# Tuning a nanobody against a Hyphomicrobiales transcriptional regulator

The starting design was a 117-residue nanobody modelled against a transcriptional regulator from Hyphomicrobiales, possibly a single domain of that protein. All structures and outcomes here are computed predictions, and none was tested in the laboratory.

Target sequence: MNRFEFIDRTHINPQTLEVWLQEEWLLPNAASTDMEFSDIDVARAALILDLKERLGVNDEGVGVILHLVDQVHGLRQFAASLMSTTSDEAIGKVGSSQL

Starting nanobody: QVQLQESGGGLVQPGGSLRLSCAASGFTSSAYYMRWYRQAPGEEREFVAFISSKGRRINYADSVKGRFTISRDNGKNTLYLQMNSLKPEDTAVYFCVATDLKGDPSWGQGTQVTVSS

Co-folded model of the target and the binder:
């Protein structure tokens, strides 16, 4: 979705969006030069609002939480890769070492 | 006006290396996203690499992962692309692109990279 659709979906004002982009709490789609966002970005914006407005988390705390969320996603992707590699080794074993 | 100037392109043998540079000027701050795109003859422009304003997030196209490294020096307003293990399929005009936080893109003129024996 484009910048205008994203603002409409999330109900954040343009100035708030610029602040969050400057803090890198949100990032646009890497592969598009147009500022594009996805449903994942809508969910992330909802999380940021919940942390700041309902839970009263300060900006430093929001930054830490979002960093940890990103690490969780990275660990899940890494774990999925290991499971695929382990499956391949179990199917096509070669040499003296066995899984 | 925002201006982008690519350099470092040339002719290289398969398996060789090149380093592209993109000098940026005319920005009022360093808060902008940077990308490399490439375009082979008769094809559409293809995403290569992305780096966020502070350099905290980096993404690559699957076709270049592990071979290319994007970086930036915000003190010099310069974007880099280190290209290793070059293949004939990497032959293209390489463009740098800067996007400000309002979503306004600026494109460089491109630099030719040719990978041929």

Residues are numbered sequentially along each chain, not by an antibody scheme.

The nanobody sat against a target loop running from Leu27 to Thr33. In CDR1, binder Tyr33 rested on target Leu27 and Pro28, while binder Arg35 hydrogen-bonded to the backbone of target Asn29, Ala30 and Ser32. Binder Tyr37, Phe47, Phe50, Asn59, Val97 and Trp107 lined the loop's far end. To either side, CDR2 met target Glu24, and CDR3 reached the helical target residues Arg3, Glu18 and Gln22.

Each trial mutated the nanobody and was compared with the reference, the best design up to that point.

## 1. Ser53Pro

Ser53Pro was evaluated for its effect on binding, and the prediction was favorable. The mutation was carried forward.

In CDR2, the backbone of Ser53 had hydrogen-bonded to target Glu24. Proline, which has no backbone NH, only grazed that residue, and binder Tyr33 also lost touch with target Leu27. These contacts did not explain the gain.

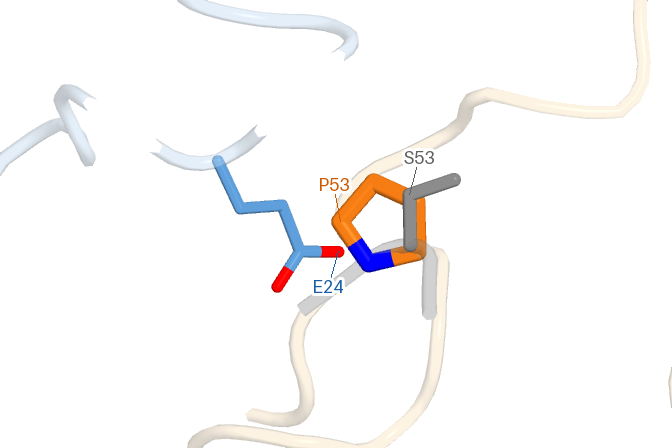
Ser53Pro beside target Glu24, with the old side chain in gray, the new one in orange and the target in blue. Each close-up shows one of several predicted models, with close polar atoms joined by dashes; the text goes by what most predictions agree on, which may be fewer bonds.

## 2. Phe50Ile

With Phe50Ile on the binder, predicted binding was far below that of the reference, which was kept.

The CDR2 phenylalanine had lain against target Ala30. With isoleucine, the complex could not be modelled reliably, so there were no new contacts to read. A flat ring may offer the small alanine a surface that a branched chain cannot.

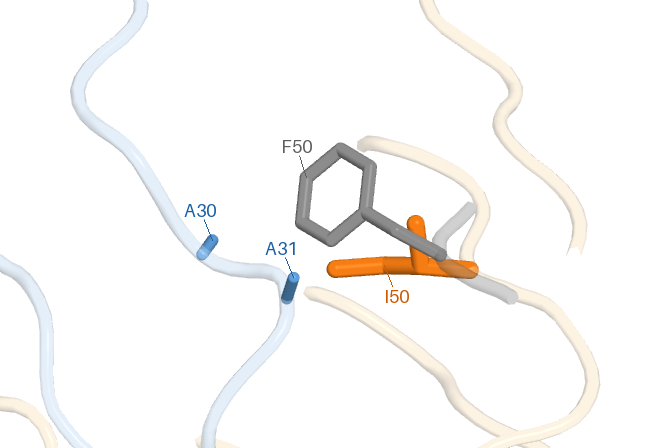
Phe50Ile with target Ala30 and Ala31.

## 3. Arg35Leu + Phe50Tyr + Asn59Tyr

For Arg35Leu + Phe50Tyr + Asn59Tyr, predicted affinity was severely compromised, and the set was dropped.

All three original residues had touched target Ala30, and Arg35 had also bonded to the surrounding loop backbone. No dependable binding arrangement emerged for the mutant. Leucine cannot make side-chain hydrogen bonds and the tyrosines added bulk, but no single mutation could be blamed.

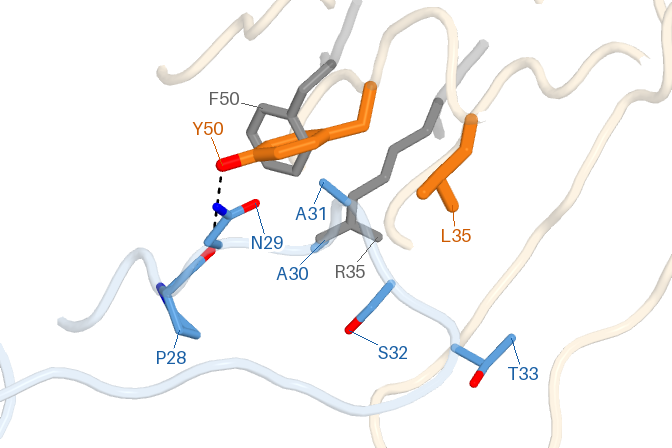
Arg35Leu and Phe50Tyr with the target loop from Pro28 to Thr33.

## 4. Tyr33Phe

Tyr33Phe was tried next, and modelled binding rose. This design became the reference.

The CDR1 tyrosine had contacted only target Pro28, whereas phenylalanine also reached target Leu21 and Met35. Removing the hydroxyl probably let the ring settle into this nonpolar patch. In CDR2, Pro53 and Arg56 came against target Glu24, and Lys54 gained a salt bridge with target Glu23.

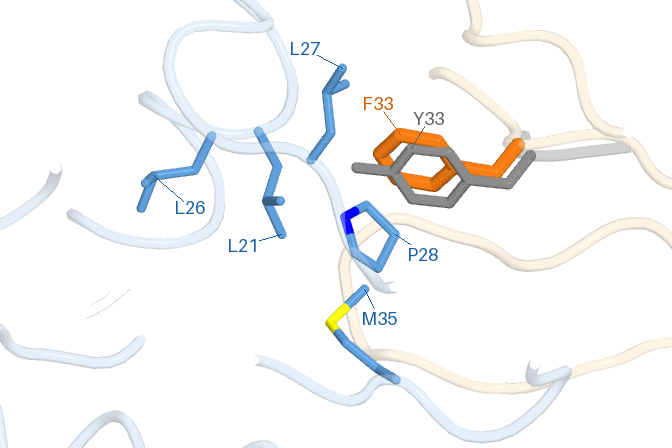
Tyr33Phe among target Leu21, Leu27, Pro28 and Met35.

## 5. Leu101Pro

Leu101Pro left the nanobody a weaker predicted binder and was not kept.

Leu101 in CDR3 had lain along target Glu18, Leu21 and Gln22. Proline no longer reached the glutamine, and binder Lys102 still touched target Glu18 but lost its salt bridge there. Binder Arg35 also lost its packing against target Ala30. Leucine's shape probably fitted the helix better and helped position the neighboring lysine.

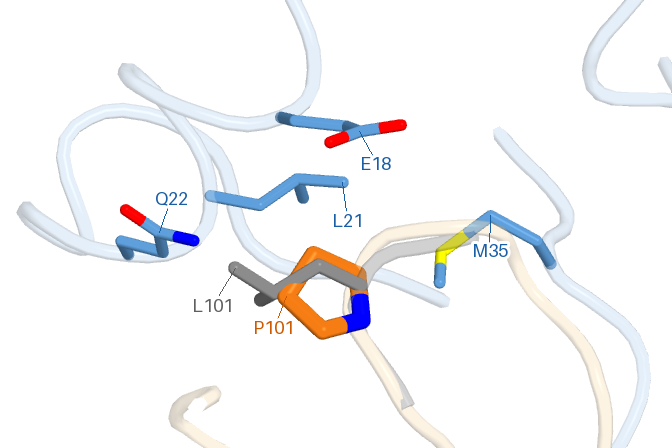
Leu101Pro facing target Glu18, Leu21, Gln22 and Met35.

## 6. Ser52His

In the model, Ser52His made the nanobody much worse at binding, so the serine stayed.

Ser52 in CDR2 had hydrogen-bonded to target Glu24. Histidine did so too, bonded to the backbone of target Leu21 and pressed against target Gln22 and Leu27. However, binder Pro53 lost its contact with target Glu24, and binder Lys54 lost its backbone hydrogen bond to it. The larger ring seemed to gain contacts by displacing its neighbors.

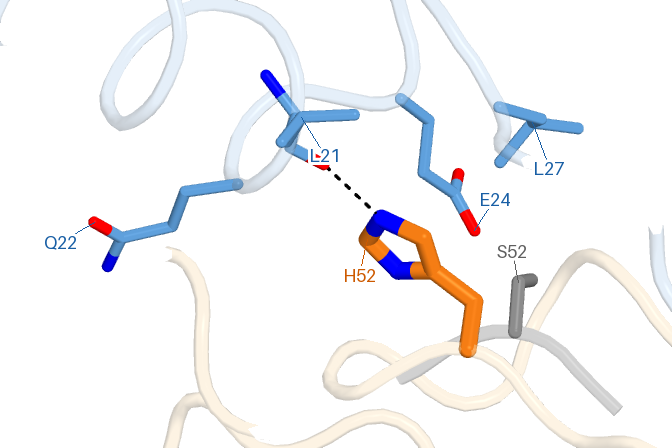
Ser52His with target Leu21, Gln22, Glu24 and Leu27.

## 7. Leu101Tyr

The computed verdict on Leu101Tyr was unfavorable, and the reference stood.

Tyrosine kept the contact with target Glu18 but gave up target Leu21 and Gln22. As with proline, the salt bridge from binder Lys102 to target Glu18 disappeared. Binder Pro105 gained contact with target Thr33, evidently without compensating. Neither a compact ring nor a large aromatic appeared to match leucine's fit.

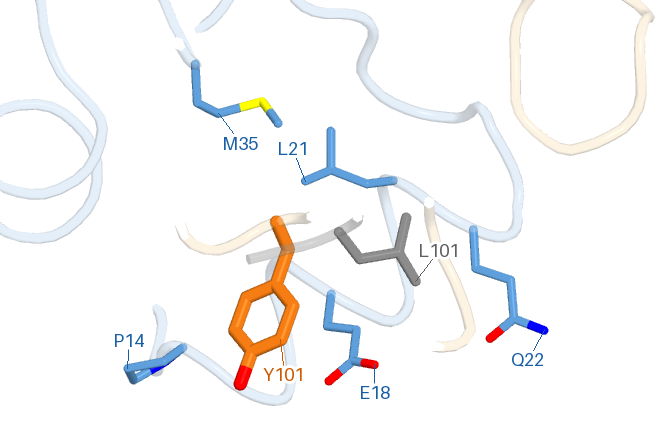
Leu101Tyr near target Glu18, Leu21, Gln22 and Met35.

## 8. Pro53Lys

With Pro53Lys, predicted binding was about level with the reference, so proline was retained.

Lysine replaced proline's packing against target Glu24 with a backbone hydrogen bond. Binder Arg56 let go of that glutamate, while binder Tyr32 picked up target Gln22. The changes may have cancelled out, and proline was apparently not essential here.

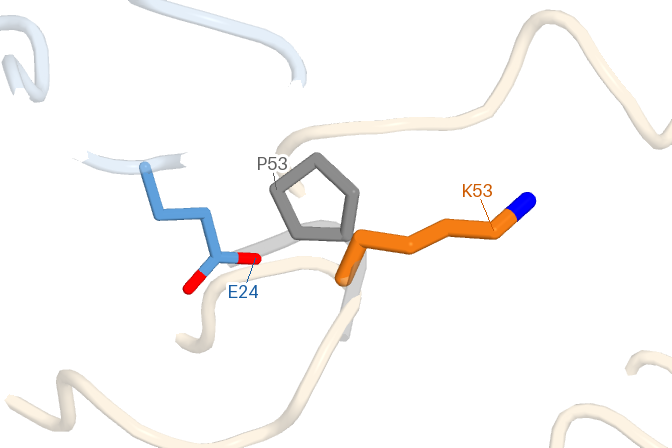
Pro53Lys next to target Glu24.

## 9. Phe50Val

Phe50Val sharply reduced predicted affinity and was discarded.

Like isoleucine, valine removed the ring that had met target Ala30, and the model could not place the nanobody with confidence. Both replacements are hydrophobic, which suggested that this position needed phenylalanine's size or flatness as well.

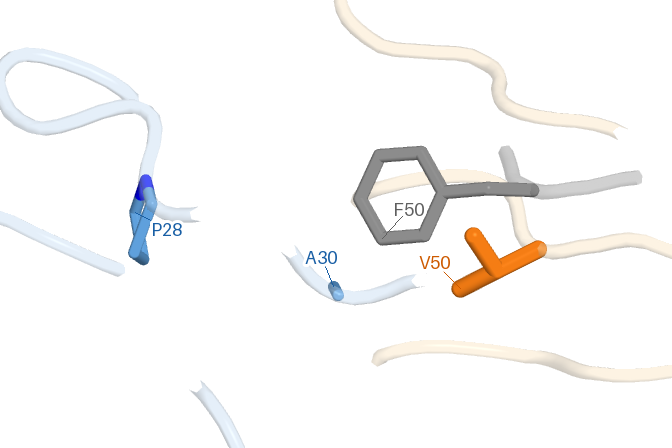
Phe50Val with target Pro28 and Ala30.

## 10. Arg35Val

When Arg35Val was tried, modelled binding dropped steeply. Arginine remained in the reference.

This CDR1 residue had bonded to the backbone of target Asn29, Ala30 and Ser32 and lain against target Thr33. The valine variant gave no trustworthy complex. Arginine can donate hydrogen bonds to several backbone carbonyls at once, so a short nonpolar replacement probably left the loop unanchored.

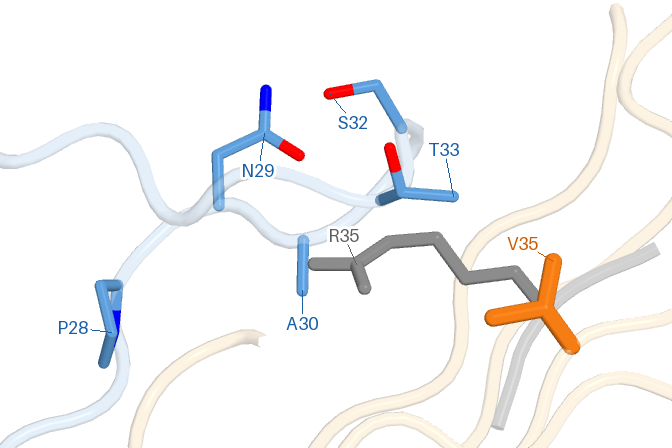
Arg35Val with target Pro28, Asn29, Ala30, Ser32 and Thr33.

## 11. Phe33Val + Pro53Lys + Asn59Val

Phe33Val + Pro53Lys + Asn59Val gave a weaker predicted binder, and none of the three was kept.

Val33 only brushed target Leu27 and Pro28, where phenylalanine had spanned target Leu21, Pro28 and Met35. Lys53 again made a backbone bond to target Glu24, and Val59 preserved the contact with target Ala30. Binder Tyr32 moved onto target Leu21. Since Pro53Lys alone had been neutral, the lost ring was a plausible cause, though it was not isolated.

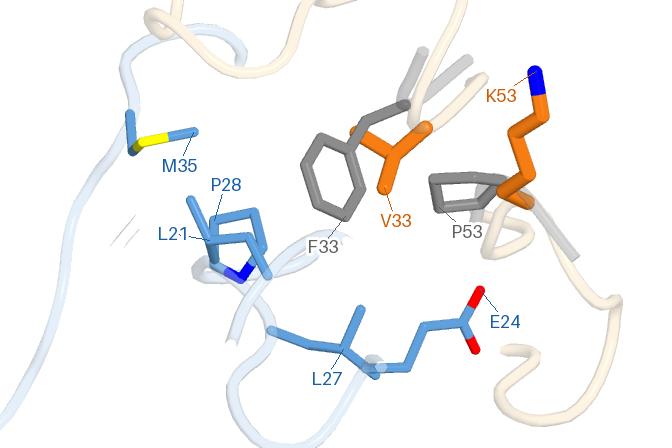
Phe33Val and Pro53Lys with target Leu21, Glu24, Leu27, Pro28 and Met35.

## 12. Arg35Asn

In the model, Arg35Asn appeared to make binding worse, and it was set aside.

Asparagine held a hydrogen bond to the backbone of target Ala30 but lost those to target Asn29 and Ser32. The penalty was milder than with valine, suggesting that a polar group did part of the job while arginine's reach was needed for the rest.

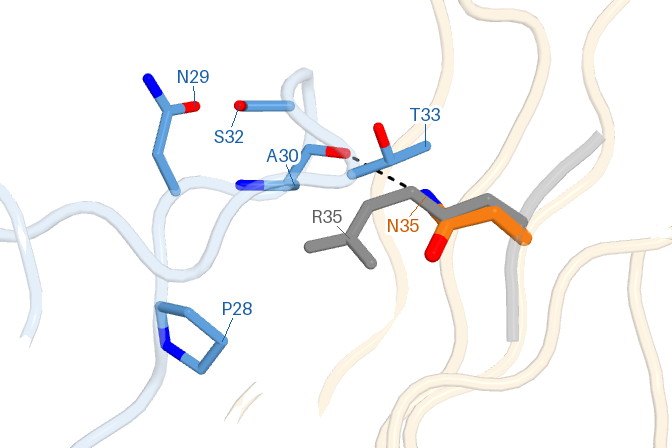
Arg35Asn with the target loop around Asn29, Ala30 and Ser32.

## 13. Ser52Tyr

Ser52Tyr received a strongly unfavorable binding prediction, leaving the reference unchanged.

Tyrosine spread over target Glu24, Leu27 and Pro28 and bonded to that proline's backbone, but serine's hydrogen bond to the glutamate was gone. As with histidine, binder Arg35 lost its packing against target Ala30. Both results suggested that the site had too little room for a ring.

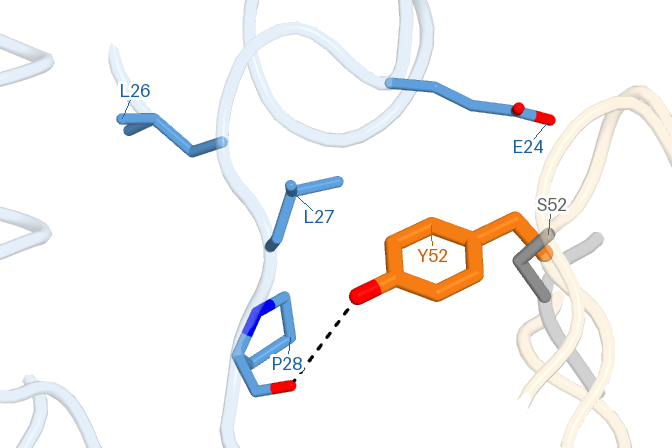
Ser52Tyr with target Glu24, Leu26, Leu27 and Pro28.

## 14. Gly103Glu

Gly103Glu put predicted binding far below the reference and was not adopted.

The CDR3 glycine had only skimmed target Thr33 and Met35, and glutamate scarcely reached target Arg3. Binder Leu101 gained a backbone bond to target Arg3, and binder Pro105 met target Thr33. The contacts did not account for so large a loss. Glycine may have allowed a loop shape that glutamate could not, or the added charge may have suited this acidic target poorly.

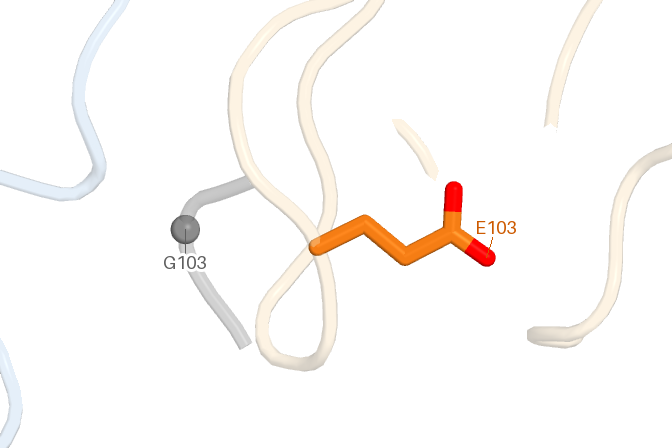
Gly103Glu, with the old binder overlaid on the new pose and no target residue near enough to draw.

## 15. Phe33Ile + Phe50Gly + Pro53Asn

Under Phe33Ile + Phe50Gly + Pro53Asn, predicted affinity was badly compromised, and the set was dropped.

Ile33 left the patch of target Leu21, Pro28 and Met35 for target Ala30, which Gly50 hardly contacted. Asn53 made a backbone bond to target Glu24, while binder Arg35 lost its bond to target Asn29. Removing both rings probably let the target loop shift, although the individual effects could not be separated.

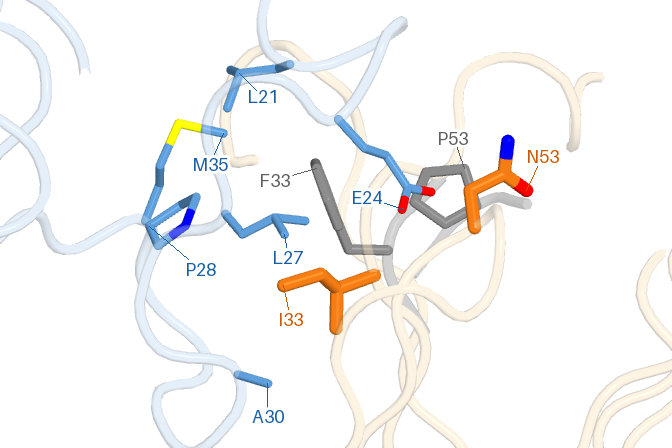
Phe33Ile and Pro53Asn with target Leu21, Glu24, Pro28, Ala30 and Met35.

## 16. Arg57Tyr + Thr99Gln + Pro105Ser

Arg57Tyr + Thr99Gln + Pro105Ser was tried, and modelled binding rose. All three entered the reference.

In CDR2, Tyr57 gave up arginine's salt bridge with target Asp70, kept target Leu27 and added target Glu24. In CDR3, Thr99 and Pro105 had been only marginally in touch with target Thr33. Gln99 and Ser105 both hydrogen-bonded to its backbone, and the glutamine also lay against target Met35. A firmer hold on the loop may have outweighed the lost salt bridge, but the credit belonged to the set.

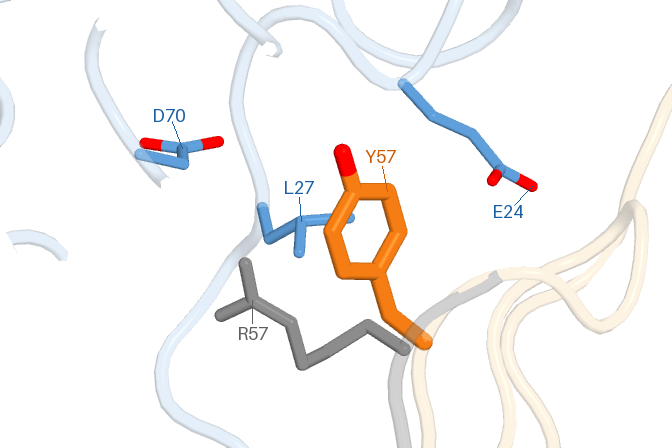
Arg57Tyr with target Glu24, Leu27 and Asp70.

## 17. Ser30Phe

Ser30Phe left the nanobody about as good a predicted binder as before and was not carried forward.

The CDR1 serine had just grazed target Gln22, and phenylalanine found no lasting partner. Binder Trp107 lost contact with target Thr33 at no evident cost. Position 30 seemed too peripheral for added bulk to help.

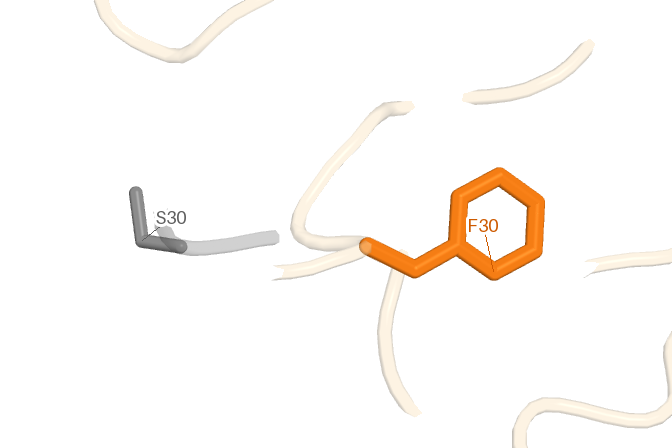
Ser30Phe, with the old binder overlaid on the new pose and no target residue within drawing range.

## 18. Ser52Thr

In the model, Ser52Thr made binding no better or worse, so serine was kept.

Threonine preserved both the hydrogen bond and the packing with target Glu24, and it also touched target Leu27. Unlike histidine and tyrosine, it was apparently small enough to fit.

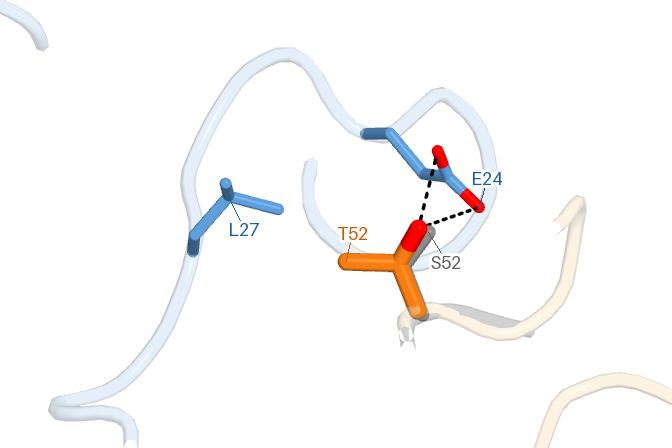
Ser52Thr with target Glu24 and Leu27.

## 19. Gln99Asp

The binding prediction for Gln99Asp was unfavorable, and glutamine stayed.

Aspartate lost glutamine's bond to the backbone of target Thr33 and its contact with target Met35. Binder Phe33 also lost that methionine. Being shorter and lacking a side-chain hydrogen-bond donor, aspartate probably could not engage the loop in the same way.

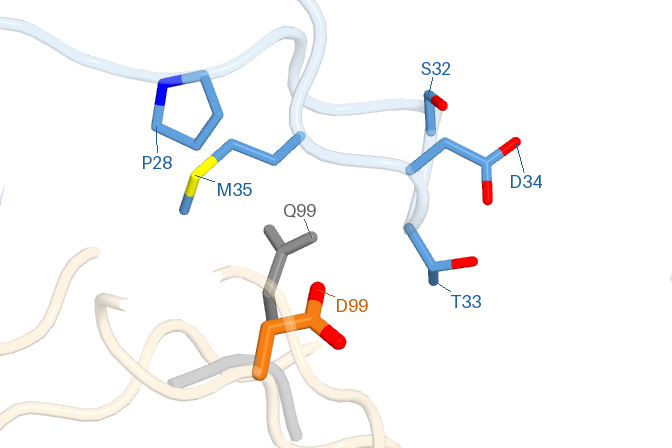
Gln99Asp with target Pro28 and Ser32 through Met35.

## The final design

The best design overall came from trial 16 and carried Tyr33Phe + Ser53Pro + Arg57Tyr + Thr99Gln + Pro105Ser. It was predicted to bind far better than the starting nanobody, and its interface was modelled with confidence.

Final nanobody: QVQLQESGGGLVQPGGSLRLSCAASGFTSSAYFMRWYRQAPGEEREFVAFISPKGRYINYADSVKGRFTISRDNGKNTLYLQMNSLKPEDTAVYFCVAQDLKGDSSWGQGTQVTVSS

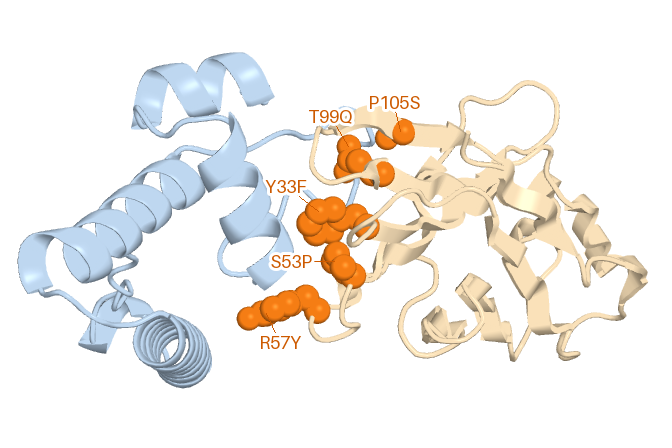
The final complex, with the target in pale blue, the nanobody in pale orange and the side chains that differ from the start as orange spheres.

## What this target wants from a binder

The predictions favored holding the target's Asn29–Thr33 loop by its backbone, using a long hydrogen-bond donor, arginine, at binder position 35. Glutamine at 99 and serine at 105 extended that hold, though they helped only as far as was shown in combination with tyrosine at 57.

Nonpolar contacts depended on shape. The model preferred phenylalanine at binder position 50 against target Ala30, and at binder position 33 against target Leu21, Pro28 and Met35. It preferred leucine at 101 along the target helix, beside the salt bridge from binder Lys102 to target Glu18. Near target Glu24, binder position 52 suited a small hydroxyl side chain, serine or threonine, while 53 accepted proline or lysine.

The predictions argued against shortening binder Arg35, replacing Phe50 with a branched aliphatic residue, putting a bulky ring at 52, or placing acidic residues at 99 or 103. Extra contacts from a new side chain did not raise predicted binding when its neighbors lost their own.